# Substitutions in a minibinder against a Vibrio MEKHLA domain protein

The target was a MEKHLA domain-containing protein from Vibrio, possibly a single domain of it.

Target sequence: MKNVDLNNPFFIEHGKIIAQNYKSYFGHDLCNTTHEHIIQDLWQAPFAILSHGNQSDPIFNFGNETALKLFEMDFEDLTKLPSKYSAEPMVQEERDHLLQRVSQHGYIDDYCGIRIASTGRRFKLKNAIVFNLVDNNQQYYGQAAILKEWTYL

Starting binder, 76 residues: SQREIYKEIGKILEGKPEDFYKRVKGKVKSLEEFEKAKKKEIEEIFKENPELKKYQGHIMPIFHLYQQLFIEDLEQ

Structure prediction before any mutation:
Amino acid sequence: MKNVDLNNPFFIEHGKIIAQNYKSYFGHDLCNTTHEHIIQDLWQAPFAILSHGNQSDPIFNFGNETALKLFEMDFEDLTKLPSKYSAEPMVQEERDHLLQRVSQHGYIDDYCGIRIASTGRRFKLKNAIVFNLVDNNQQYYGQAAILKEWTYL
Amino acid sequence: SQREIYKEIGKILEGKPEDFYKRVKGKVKSLEEFEKAKKKEIEEIFKENPELKKYQGHIMPIFHLYQQLFIEDLEQ
């Protein structure tokens, strides 16, 4: 194992929660869901997957291999990072759009915010997906992001 | 579906989360004060709208988003 133990029960359940919530919002599977170890599929996905927990000042709790490469961090460092430090402040129109989409729908699928890798390298997301997560008891679990396209600045 | 749940929540809450944020962000001076005001607001929402209690997990992140914005503004 390079940076994370994918056999850890937390990550096995974490992968299921992300996939279940994704399907509930978008009506199709994020990856092949016939696999009992869906976290392995998420880890190897060609797109970046990040999530944070339900804390008041949330800290990342997962980033797949693609996300680690994009943010130029190892897993241990990523999972100590408050999510707010990975982003530049939004302009008001983007902030209003984010608030409207997430409060009304629980997700946004056209997020174009600017993110910052650990090296200071800046990149702008194109149509990133951000969605709220509930656990199997319908309690707030955190938030996940899916990043498929970006432009270095 | 999650989309239908958020539509139902939106019909009842309307603009209350944004109104709460605007009312509070100029009055409180710390994250602790913001969290206390947020807890009180959510409790009143559930008291006035008991049917929303089953959606606590969907409502909490709406207010969490405004709290994150408050934290960012406070740290600037």

The site combined target helices (around Y25, K84 and R95 to H105), strand residues (N132, V134) and loops (around S56 and Y140). The binder engaged it mainly through helices 1 and 4. All structures and binding outcomes described here were computed predictions, not measurements. Each variant was made from and compared with the current lead, initially the starting binder.

## 1. E75W

After E75W, the binder was predicted to bind more loosely. On helix 4, E75 had formed a salt bridge with target K84 while lying near the like-charged target D57. Tryptophan found no steady contact, which suggested that the salt bridge was worth more than relief from the repulsion. The substitution was dropped.

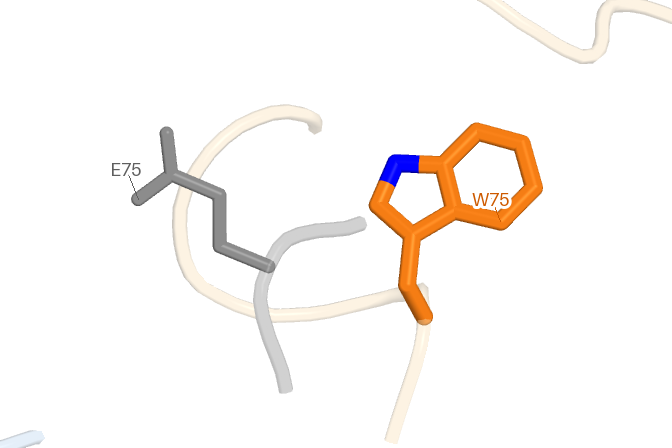
E75W, with the old binder laid onto the new pose, the old side chain gray and the new orange; target residues, blue in close-ups, were too distant to draw. Only one of the repeated predictions is pictured each time, with dashes for its possible hydrogen bonds; a bond that most other predictions lack is treated as absent in the text.

## 2. Q2L/Y66F

Predicted affinity for the Q2L/Y66F variant fell sharply. On helix 1, leucine stayed against target S24 and Y25 but could not keep glutamine's hydrogen bond to target N21. On helix 4, F66 met target L99 as tyrosine had. Binder Y6 also lost its hydrogen bond to target N132. Neither substitution could be blamed alone, and neither was kept.

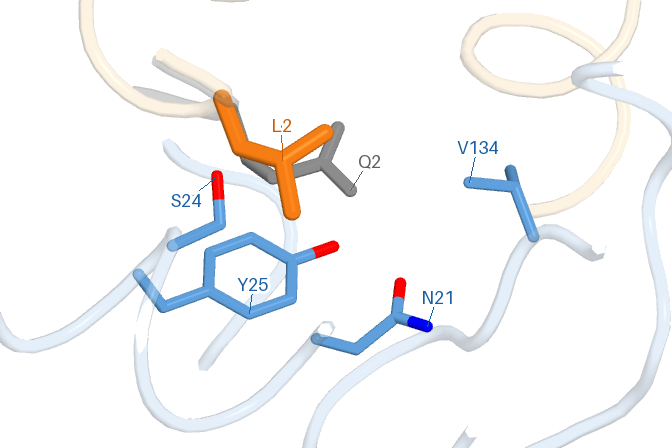
Q2L with target N21, S24, Y25 and V134.

## 3. Q2M

According to the prediction, the Q2M variant bound better than the current lead. Methionine lay against target S24 and Y25 without glutamine's hydrogen bonds. Binder Y6 gained a hydrogen bond to target Y25, while binder R3 lost its hold on target Y25 and Y107. A flexible nonpolar chain may have suited this patch, but the contacts did not clearly explain the gain. Q2M was carried forward.

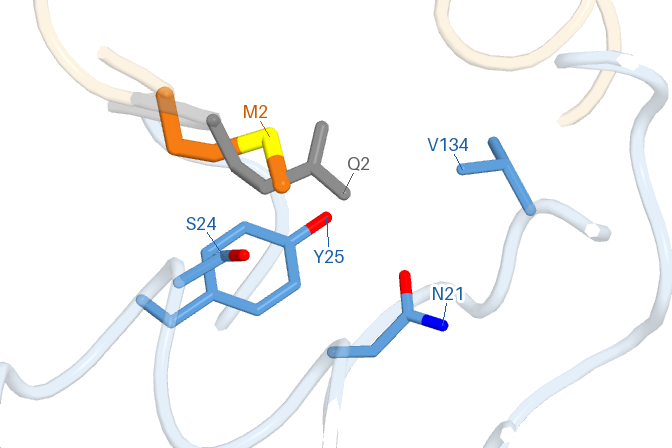
Q2M with target N21, S24, Y25 and V134.

## 4. L65Q/Q68M

Our model suggested that L65Q/Q68M enhanced recognition of the target. On helix 4, L65 had made nonpolar contact with target L99 and V102. Glutamine still touched L99 and added hydrogen bonds to its backbone and to target S103. M68, like the glutamine before it, rested on target P58, whose nonpolar ring plausibly suited methionine. Either change could have helped, and both entered the lead.

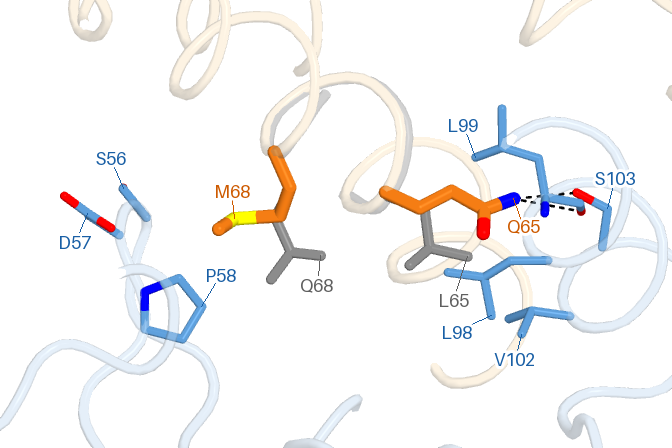
L65Q/Q68M with target residues including P58, L99, V102 and S103.

## 5. P61M

After P61M, the binder was expected to bind less tightly. Methionine met the same target residues as the helix 4 proline, N132 and Y140, but binder Q65 lost its hydrogen bonds to target L99 and S103. The longer side chain may have nudged the helix out of its seat. The lead was unchanged.

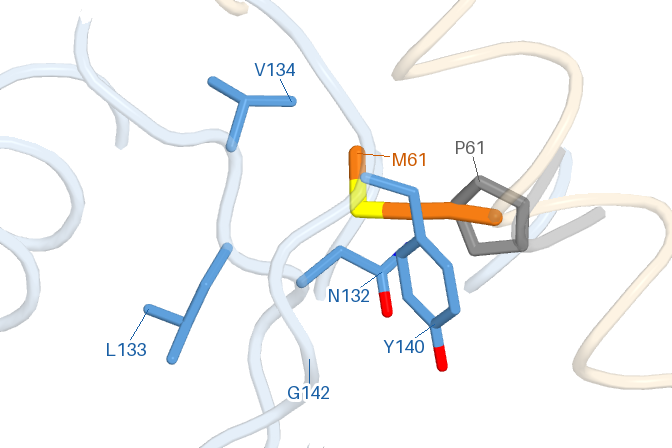
P61M with target residues including N132, V134 and Y140.

## 6. Y6L/G57L/I62N/M68N

Predicted affinity for the Y6L/G57L/I62N/M68N variant dropped steeply, and the binder could not be placed reliably. In the lead, Y6 had touched target Y25 and Q104 to G106, and G57 had shared a backbone hydrogen bond with target Q138. I62 and M68 had rested on target S103 and P58, respectively. Lost nonpolar surface or crowding at binder position 57 were possible causes. The variant was discarded.

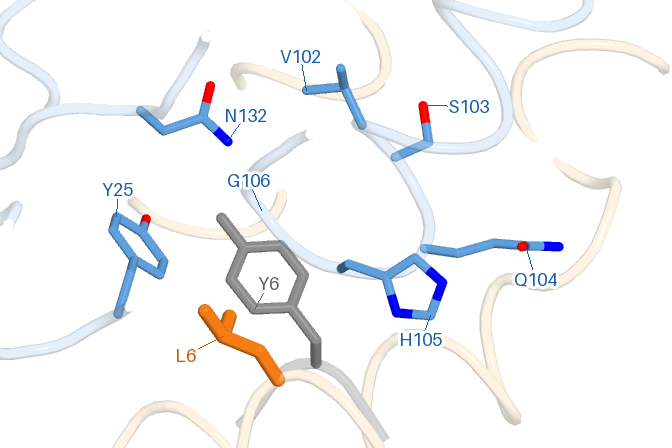
Y6L with target Y25, V102 to G106 and N132.

## 7. G10N/M60Q

According to the prediction, the G10N/M60Q variant bound about as well as the current lead. Where the helix 1 glycine had no steady contact, N10 hydrogen-bonded to the backbone of target S103 and Q104. Q60 kept methionine's contact with target Y140. Binder Y6 lost its hydrogen bond to target Y25, perhaps offsetting the additions. Neither substitution was retained.

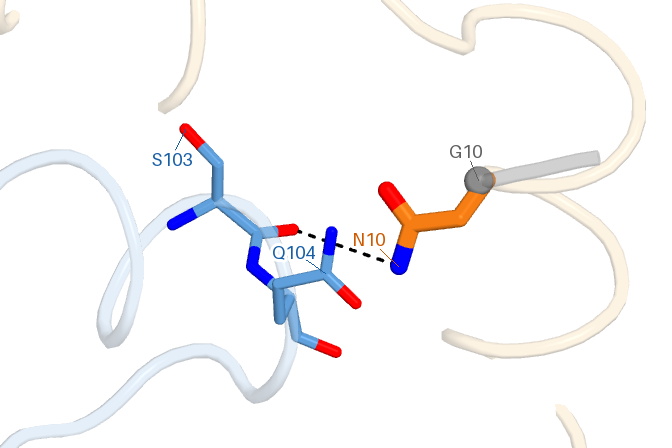
G10N with target S103 and Q104.

## 8. I71S/Q76H

Our model suggested that I71S/Q76H had little effect on recognition. On helix 4, I71 had lain against target D57 and K84, and serine hydrogen-bonded to both, apparently an even trade beside these charged residues. The binder's terminal residue 76 had no steady contact in either form. The lead stayed as it was.

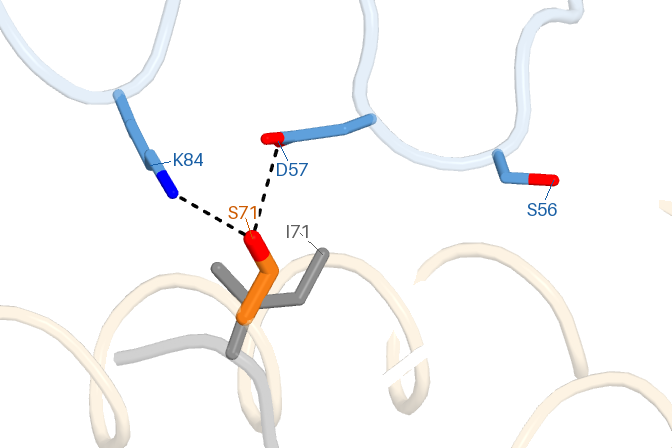
I71S with target S56, D57 and K84.

## 9. M2F/M60R/Q65H/E72P

After M2F/M60R/Q65H/E72P, the binder was predicted to bind far more loosely, in a shifted pose. F2 reached beyond methionine's contacts to target N21 and V134, but R60 left target Y140, and H65 lacked glutamine's hydrogen bonds to target L99 and S103. P72 pressed on target P89, which glutamate had only grazed, though proline may have distorted helix 4. The causes could not be separated, and nothing was kept.

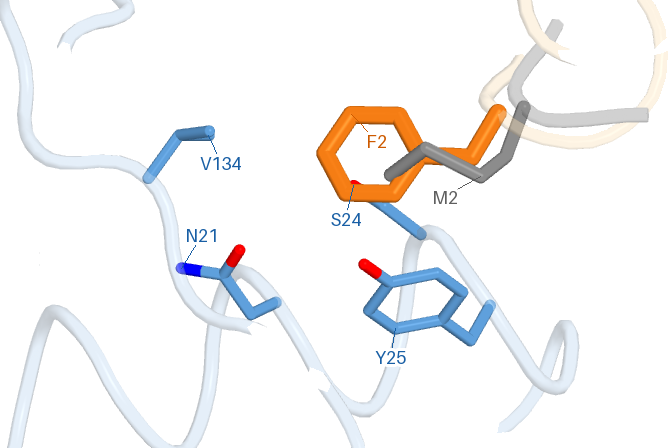
M2F with target N21, S24, Y25 and V134.

## 10. M2G/P61R/I62L/E75K

Predicted affinity for the M2G/P61R/I62L/E75K variant went far down, with no dependable bound structure to inspect. Glycine removed the side chain that had met target S24 and Y25, and leucine reshaped the one beside target S103. Arginine brought bulk and charge where proline had met target N132 and Y140, and lysine reversed the charge that had paired with target K84. Any of these could have contributed, and the lead stood.

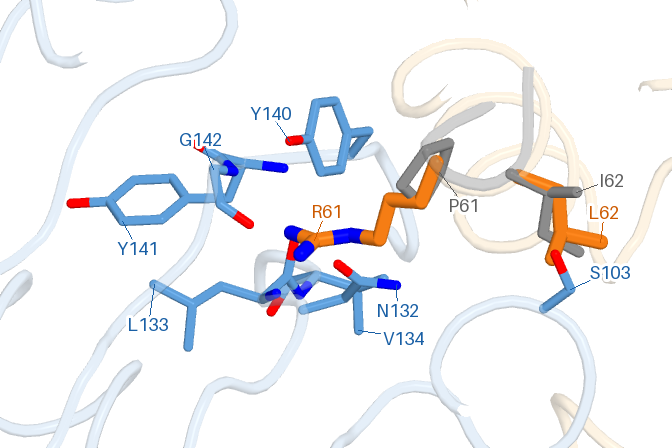
P61R/I62L, laid onto the earlier design's pose, with target residues including S103, N132 and Y140.

## 11. Y6S/G57Y/I62S/M68E

According to the prediction, the Y6S/G57Y/I62S/M68E variant bound far worse than the current lead. Its placement was too uncertain to assign contacts. The serines shortened side chains that had covered target S103 to G106, tyrosine replaced the glycine beside target Q138, and glutamate put charge where methionine had met target P58. A poorer fit seemed likely, and the variant was set aside.

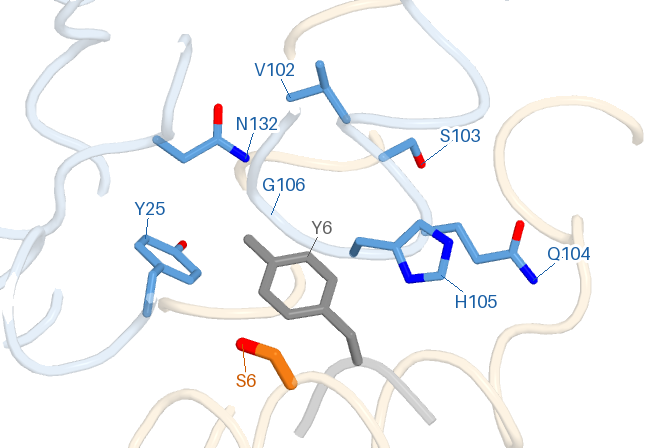
Y6S with target Y25, V102 to G106 and N132.

## 12. Q56P

Our model suggested that Q56P left recognition essentially unchanged. Early in helix 4, Q56 had hydrogen-bonded to target Q139, whereas proline leaned on target Q138. Binder Q65 exchanged its hydrogen bonds to target L99 and S103 for one to target Q143. Helices often accept proline near their start, which may explain the tolerance. Q56P was not adopted.

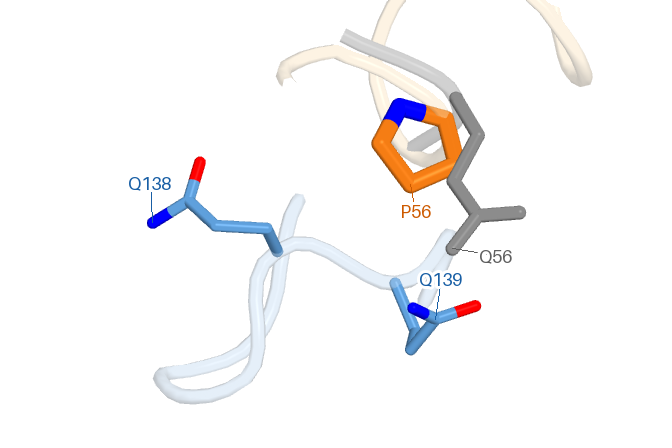
Q56P with target Q138 and Q139.

## 13. E72K

After E72K, the binder was expected to bind much as before. Late in helix 4, glutamate had only brushed target P89 and R95, and lysine lay against target K84 instead. Tolerance of a charge reversal suggested that this position contributed little in this lead. E72 remained.

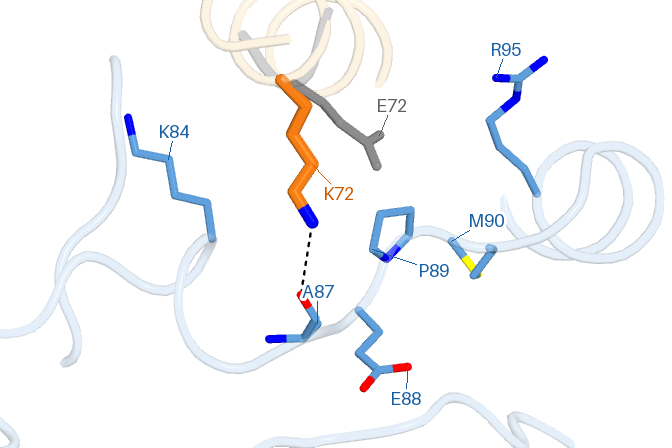
E72K with target residues including K84, P89 and R95.

## 14. Q67E/I71V/E72R/E75L

Predicted affinity for the Q67E/I71V/E72R/E75L variant fell greatly. Like the glutamine it replaced, E67 hydrogen-bonded to target S56. V71 kept contact with target D57 but not K84, R72 only grazed target K84, and L75 touched that lysine without a salt bridge. Removing acidic residues near it may have hurt, although no single cause was isolated. These helix 4 substitutions were dropped.

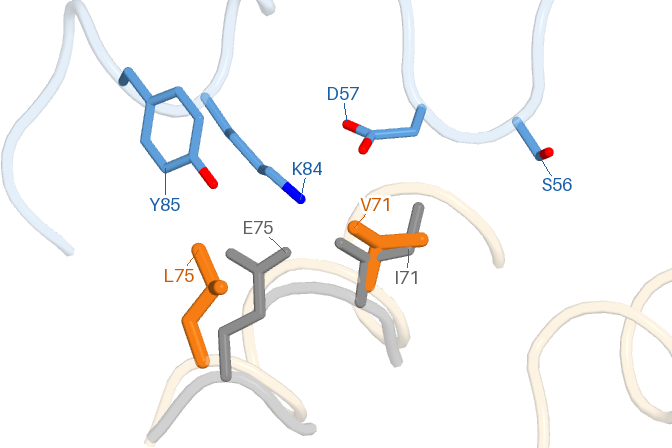
I71V/E75L with target S56, D57, K84 and Y85.

## 15. M2Q/E44K/H58Q/P61A

According to the prediction, the M2Q/E44K/H58Q/P61A variant bound better than the current lead. Restored Q2 hydrogen-bonded to target N21 and S24, and binder R3 regained hydrogen bonds to target Y25 and Y107. On helix 3, position 44 had no steady contact before or after. Q58 only skimmed target V134, where histidine had rested. A61 kept proline's contacts with target N132 and Y140, using a small side chain that favors helices.

Binder Q65 lost contact with target L99, so there were losses as well as gains. Since Q2M had helped earlier, the preference at binder position 2 may have depended on context, or the other substitutions may have supplied the benefit. All four were carried forward.

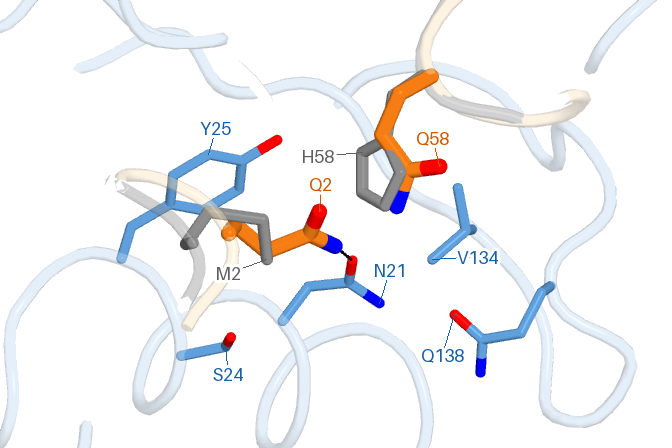
M2Q/H58Q with target N21, S24, Y25, V134 and Q138.

## 16. Y6R

Our model suggested that Y6R hindered recognition of the target. Tyrosine had nestled against target Y25, H105 and G106 and hydrogen-bonded to target N132. Arginine kept the H105 contact and hydrogen-bonded to Y25, while binder Q2 lost its hydrogen bonds. The flat ring probably seated helix 1 better than a flexible charged chain. Y6 was retained.

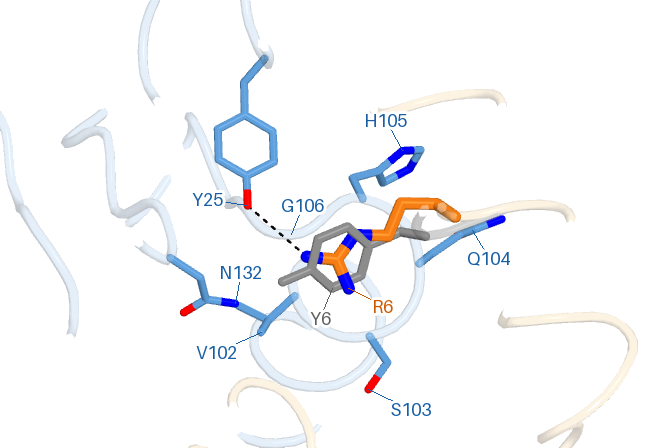
Y6R with target Y25, V102 to G106 and N132.

## 17. R3D/G57A

After R3D/G57A, the binder was predicted to bind much more weakly, and no trustworthy pose emerged. R3 had lain against and hydrogen-bonded to target Y25 and Y107, a role that short, acidic aspartate seemed unlikely to fill. Alanine's methyl group may have obstructed the backbone hydrogen bond between binder G57 and target Q138. Either could have been responsible, and both were rejected.

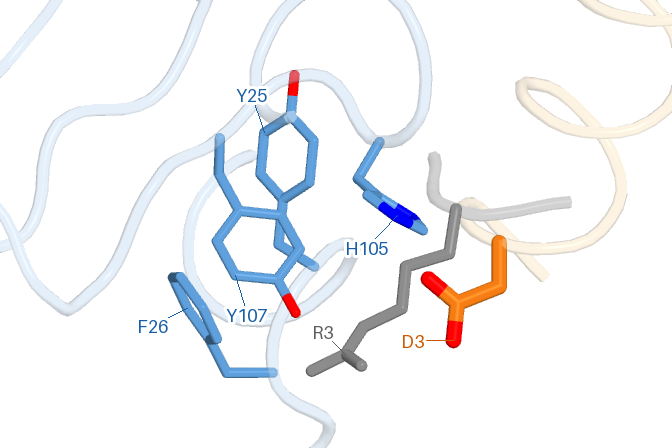
R3D, laid onto the earlier design's pose, with target Y25, F26, H105 and Y107.

## 18. Y6L/I71K

Predicted affinity for the Y6L/I71K variant declined sharply. Of tyrosine's partners, leucine kept only target H105. Where isoleucine had touched target D57 and K84, lysine formed a salt bridge with the former but brought like charge near the latter. Loss of the ring was a plausible cause given Y6R, though I71K may have contributed. Neither was kept.

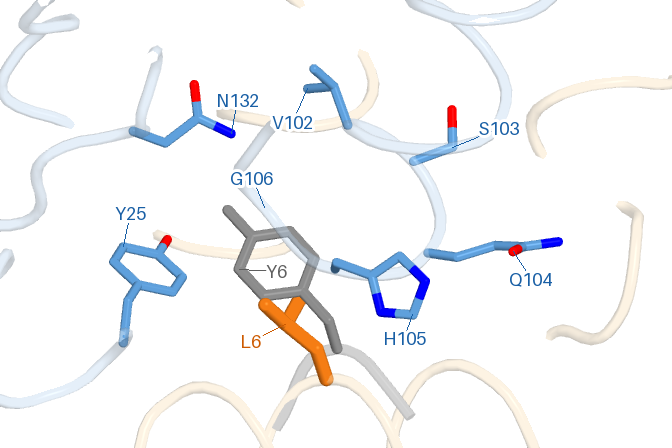
Y6L with target residues including Y25, H105, G106 and N132.

## The final design and what the target favored

Variant 15 was the best overall, with a confidently modelled interface and far better predicted binding than the start. Its net substitutions were E44K/H58Q/P61A/L65Q/Q68M.

Final sequence: SQREIYKEIGKILEGKPEDFYKRVKGKVKSLEEFEKAKKKEIEKIFKENPELKKYQGQIMAIFHQYQMLFIEDLEQ

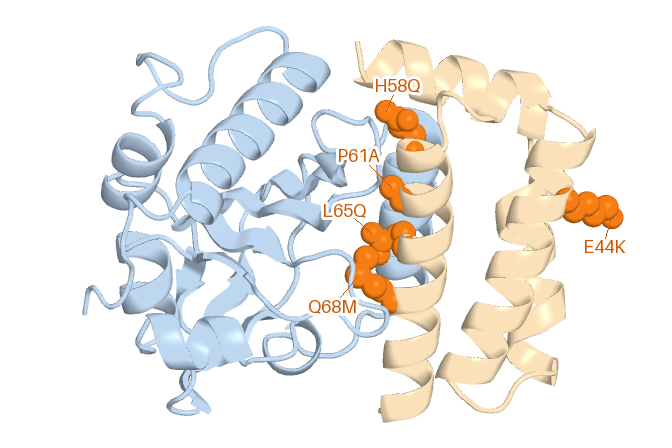
The final complex, with the target pale blue, the binder pale orange and side chains that differ from the start as orange spheres.

The clearest preferences came from single substitutions. The predictions favored tyrosine at binder position 6 against target Y25, H105 and G106, a compact residue at 61 against target N132 and Y140, and glutamate at 75 beside target K84.

Combined substitutions gave less direct support for arginine at binder position 3 reaching target Y25 and Y107, and glycine at 57 beside target Q138. Further along helix 4, the favored designs had isoleucine at 62, a hydrogen-bonding glutamine at 65 and a nonpolar methionine at 68 over target P58. Binder position 2 accommodated glutamine or methionine, while Q56P and E72K were tolerated.

The predictions argued against losing the ring at binder position 6, adding bulk at 61 or removing the negative charge at 75. More tentatively, they disfavored enlarging binder G57 or making position 3 acidic. Extra hydrogen bonds from binder positions 10 and 71 brought no predicted gain in the variants that carried them.